Designing a nanobody against Arabidopsis LURP-one-related 7

Target, protein LURP-one-related 7 from Arabidopsis thaliana: MADSETPYHPDPEDLRRIPVDLFASKKLPGLSSGDLGFADSSEHLVFILRKSSSSLKSLLDSSGVPLFSISRLHNGVWELHKGDVEKRKDLVLTVKRTSKRFSKTESEVSFAGESSENLVIKGVPFQKSCTIYSQDSIVAQTSLMYKLRQIYVGRSKFRLTIFPGSIDHSLVVAMVAIFLQG

Starting nanobody (VHH): ELQLVESGGGLVQAGGSLTVSCAASGFTFDDYAMGWSRQAPGKERELVAGITSGGSTYYADTVKGRFTISRDNAKNTLYLQMNSLKPEDTAMYYCAADSLWFGELDFDYWGQGTQVTVSG

All structures and binding outcomes here were predicted by computation, and none was measured in an assay. Residues are numbered sequentially along each chain, without an antibody numbering scheme.

The target site combined hydrophobic residues (L36, L49, F126, F158, L180) with many basic ones (K26, K51, K57, R72, K128). The binder's CDR3 covered much of the hydrophobic surface, CDR2 lay against target P125, F126 and Q181, and CDR1 reached target K51 and S54. Each trial mutated the reference, meaning the best design so far, initially the starting nanobody.

Trial 1. Relative to the reference, T57L/Y58M in CDR2 was predicted to bind worse. Binder T57 had hydrogen-bonded to the backbone of target F102, and binder Y58 had rested against target F126 and Q127. The variant could not be placed reliably, so neither its contacts nor each mutation's share of the loss could be judged.

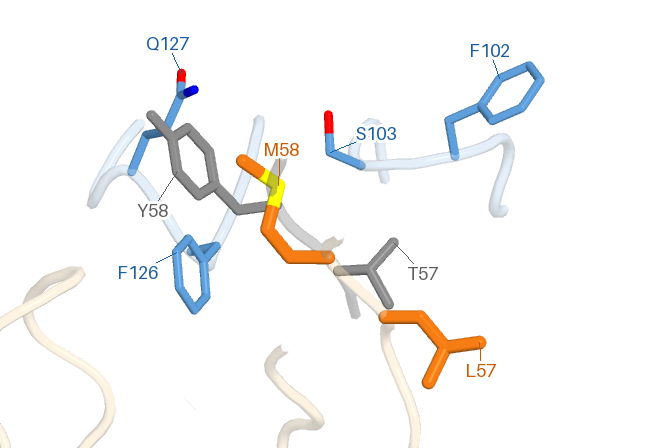
T57L/Y58M with target F102, S103, F126 and Q127, showing old side chains in gray, new ones in orange and target residues in blue. Only one of the repeated predictions is pictured each time, with dashes for its possible hydrogen bonds; some don't hold up in repeat predictions, and the text doesn't count them.

Trial 2. S99Q in CDR3, compared with the reference, was predicted to reduce affinity. The serine had no stable partner, and the glutamine only grazed target G34 and K51. Binder L47 lost its packing against target F126, but other contacts appeared, leaving the cause unclear.

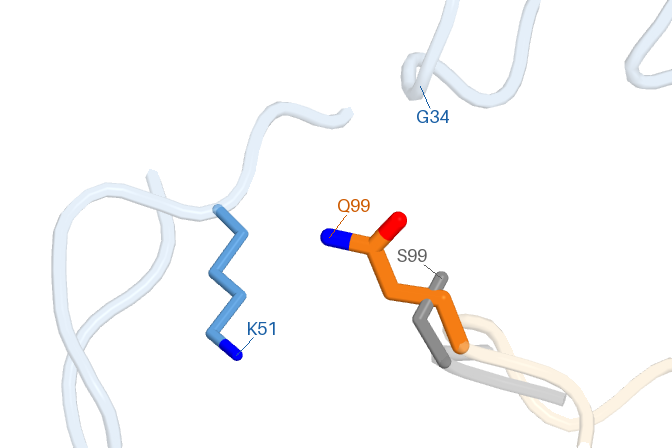
S99Q beside target G34 and K51.

Trial 3. For the S99E variant, predicted binding stayed about the same. The glutamate formed a salt bridge with target K51, while binder D31 lost its own bridge to that lysine. One acid apparently replaced another for little net gain.

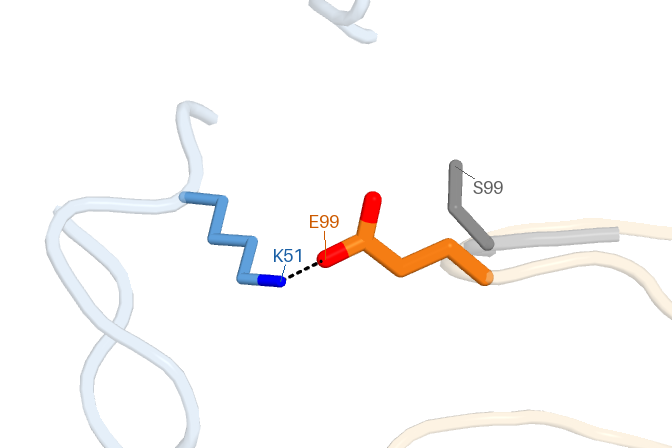
S99E beside target K51.

Trial 4. When L100W/G103E was introduced into CDR3, modelled binding was essentially unchanged. The leucine had touched only target L36, whereas the tryptophan also reached target L49, R50, K51, K57 and Q181 and hydrogen-bonded to the G34 backbone. The glutamate paired with target K128 and bonded to S156. However, the pose shifted and binder D31 lost its bridge to target K51, possibly offsetting these gains. The starting design remained the reference.

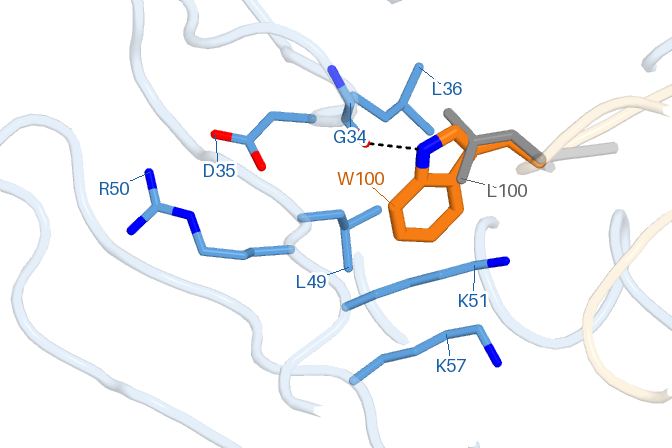
L100W among target G34, L36, L49, K51 and K57.

Trial 5. Relative to the reference, F102G in CDR3 was predicted to bind slightly better, and it was carried forward. The phenylalanine had packed against target K26, L36, K128 and F158, while the glycine made just a backbone hydrogen bond to K128. Glycine's small size and flexibility may have let the loop settle more comfortably.

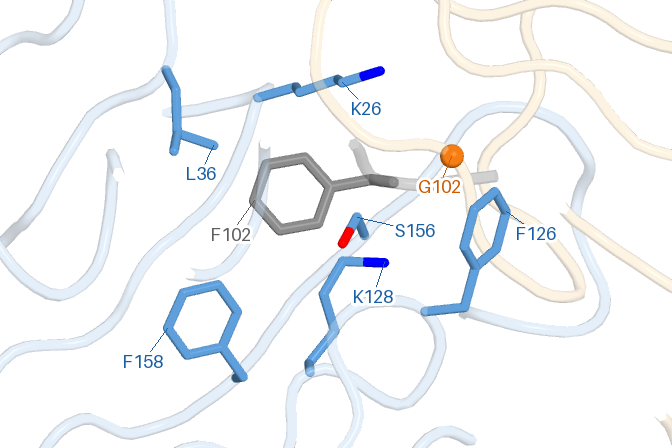
F102G with target K26, L36, K128 and F158.

Trial 6. S53E/L100W, compared with the reference, was predicted to enhance affinity greatly, and both mutations were kept. In CDR2, the serine had hydrogen-bonded with target R72 and Q181. The glutamate kept a backbone link to Q181 and formed salt bridges with target K57 and R72.

In CDR3, the leucine had contacted target L36 and K57. The broad tryptophan ring spread across target K26, D35, L36, L49, R50, K51 and Q181 and bonded to the G34 backbone. Charge pairing and fuller packing were both plausible causes. Since the tryptophan had brought no net gain in trial 4, any benefit from it probably depended on the accompanying residues.

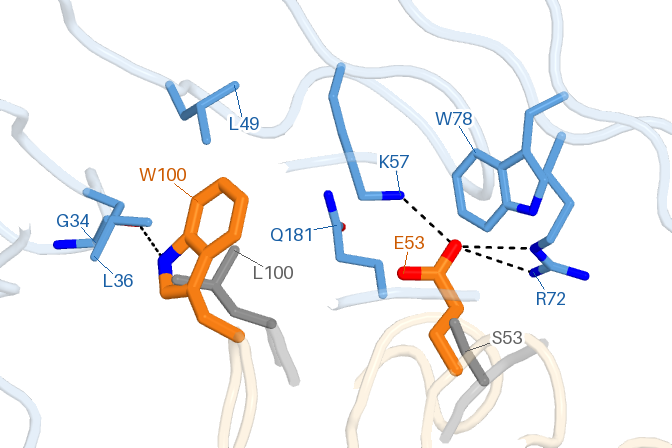
S53E/L100W with target G34, L36, L49, K57, R72 and Q181.

Trial 7. For the D31L/E53Q variant, computed binding remained about level. In CDR1, leucine traded the aspartate's hydrogen bonds to target K51 and S55 for packing there and a backbone bond to K57. The glutamine gave up both salt bridges but hydrogen-bonded with target R72 and Q181. These contacts may have compensated for the lost charge pairs. Neither mutation was kept.

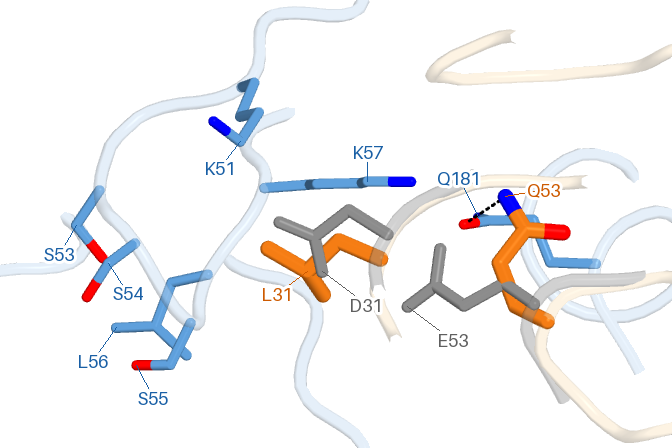
D31L/E53Q near target K51, S54, S55, K57 and Q181.

Trial 8. When W101F/E104L was introduced into CDR3, predicted binding was essentially unchanged, and the reference stood. Phenylalanine retained the tryptophan's contacts with target L36, F158, L180 and Q181, lost L49 and A177, and added K128, so the smaller ring seemed sufficient. Binder position 104 stayed peripheral, brushing target R155 instead of Q127.

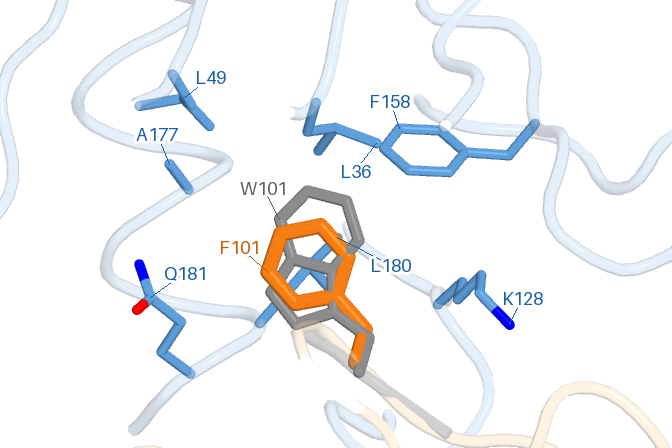
W101F among target L36, L49, K128, F158, L180 and Q181.

Trial 9. Relative to the reference, S99Q/W101F was predicted to bind slightly better, and it became the new reference. The glutamine kept the backbone hydrogen bond to target K51 that the serine had made since trial 6, and the phenylalanine packed as in trial 8. These contacts did not explain the gain. S99Q alone had been unfavorable in trial 2, suggesting that its effect depended on the surrounding loop.

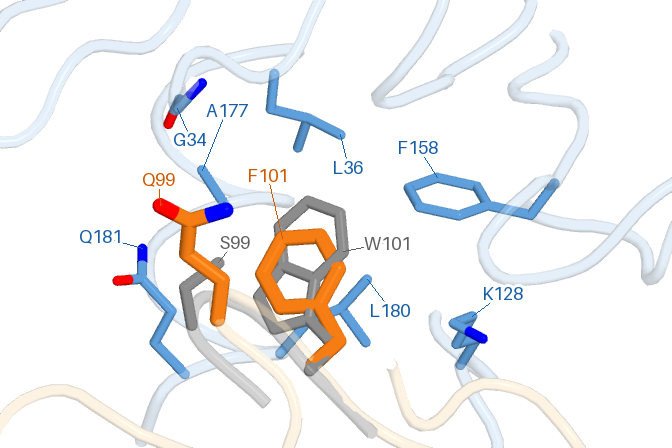
S99Q/W101F with target G34, L36, K128, F158 and L180.

Trial 10. G103E/E104Y/L105S in CDR3, compared with the reference, was predicted to roughly preserve affinity. The original residues had made little or no target contact. Binder E103 now paired with target K157 and binder Y104 lay against target Q127, while the serine found no partner. Binder E53 lost its bridge to target R72, perhaps cancelling the gains, and the mutations were dropped.

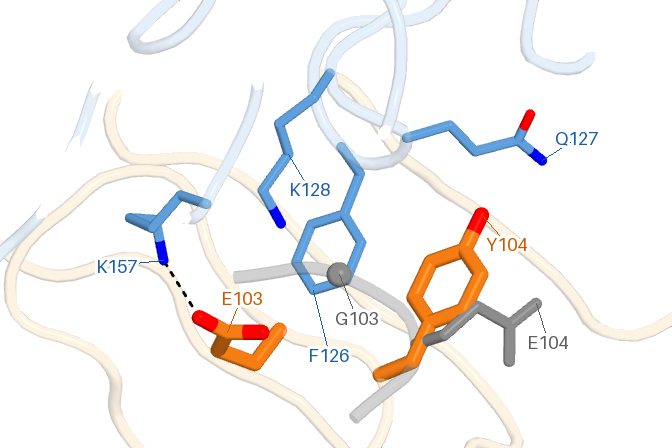
G103E/E104Y near target F126, Q127, K128 and K157.

Trial 11. For the G103E/E104L/L105S variant, predicted binding deteriorated slightly. Binder E103 again paired with target K157, but the leucine only skimmed target F126 and Q127, and binder E53 lost its bridge to target K57. Only position 104 differed from trial 10, so in this setting tyrosine seemed a little more suitable, perhaps through its packing against target Q127.

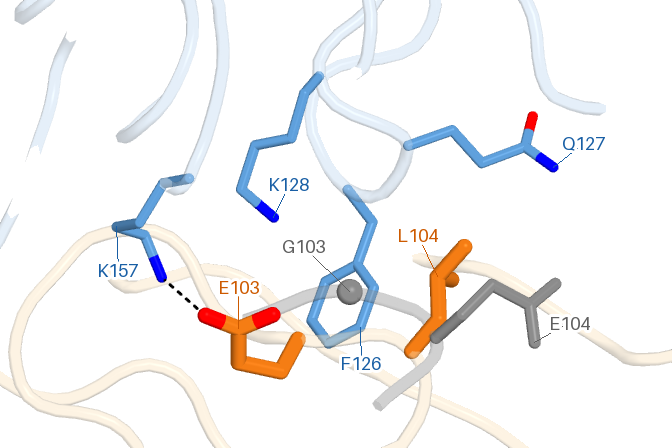
G103E/E104L near target F126, Q127, K128 and K157.

Trial 12. When G50V/G54N/D106Y was introduced into the reference, modelled binding was greatly weakened. In CDR2, valine pressed against target F126, which the glycine had hardly reached. Asparagine contacted target R72 but lost the other glycine's backbone bond to target Q181. In CDR3, tyrosine reached target L144, K157 and F158 at the cost of the aspartate's salt bridge to K128 and hydrogen bond to S156. The pose shifted, suggesting that the added bulk fitted poorly, although no single mutation could be blamed.

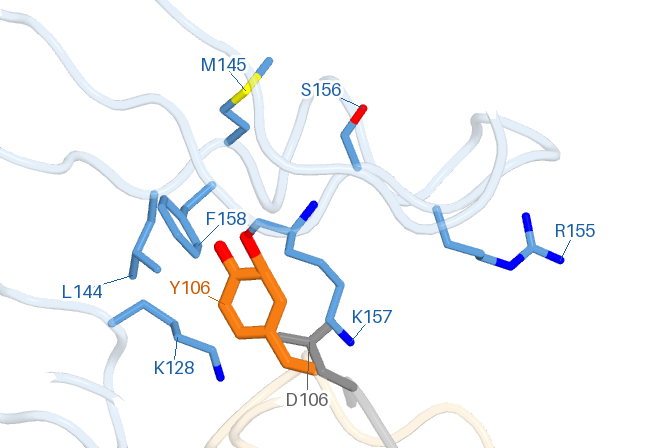
D106Y among target K128, L144, S156, K157 and F158.

Trial 13. Relative to the reference, E104W was predicted to bind about the same, and it was not kept. The glutamate had only grazed target Q127, whereas the tryptophan packed against target V153. With other contacts both gained and lost, this peripheral packing apparently added little.

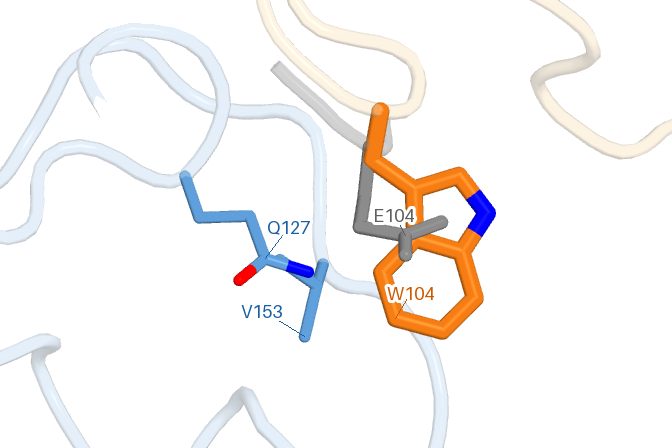
E104W with target Q127 and V153.

Trial 14. E53S/W100Y, compared with the reference, was predicted to leave affinity about level, so the reference stood. Serine exchanged the salt bridges to target K57 and R72 for hydrogen bonds with R72 and Q181. Tyrosine covered less of the target than tryptophan had, but kept packing against D35, L36, L49 and K57 and bonded to the G34 and L49 backbones. Together with trial 7, this suggested that a charge at binder position 53 was dispensable.

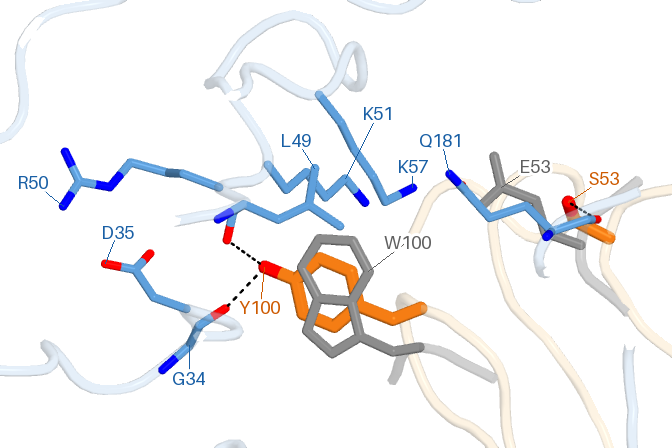
E53S/W100Y with target G34, D35, L49, K57 and Q181.

The best design was the reference from trial 9. It carried S53E/S99Q/L100W/W101F/F102G and was predicted to bind far better than the starting nanobody.

Final sequence: ELQLVESGGGLVQAGGSLTVSCAASGFTFDDYAMGWSRQAPGKERELVAGITEGGSTYYADTVKGRFTISRDNAKNTLYLQMNSLKPEDTAMYYCAADQWFGGELDFDYWGQGTQVTVSG

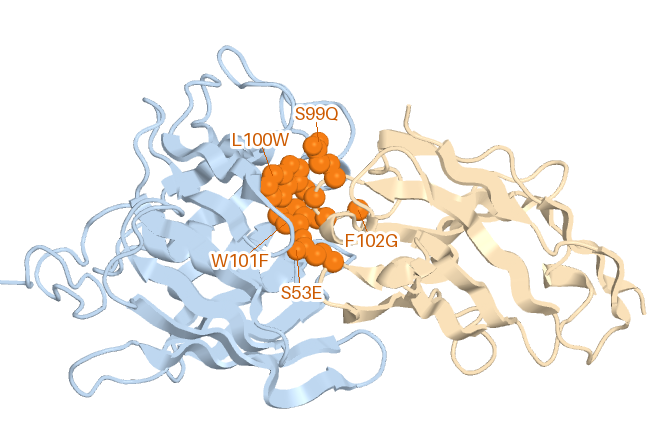
The final complex, with the target in pale blue, the binder in pale orange and side chains that differ from the start as orange spheres.

Overall, the predictions favored a CDR3 with a hydrogen-bonding aromatic residue, W or Y, at position 100 against target G34, L36 and L49. Beside it they favored F or W at 101, against target F158 and L180, and glycine at 102. Binder position 53 accepted E, Q or S in the combinations tried, each making polar contacts near target R72. In the best model, acidic binder residues D98, D106 and D108 paired with target K26 and K128, while aromatic binder residues Y58 and F107 covered target F126.

The predictions argued against replacing binder T57 and Y58 together with aliphatic residues, and against enlarging G50, G54 and D106 together. Glutamine at 99 was unfavorable in the starting loop but acceptable in the remodelled one, and no variant altered at positions 103 to 105 brought a predicted gain.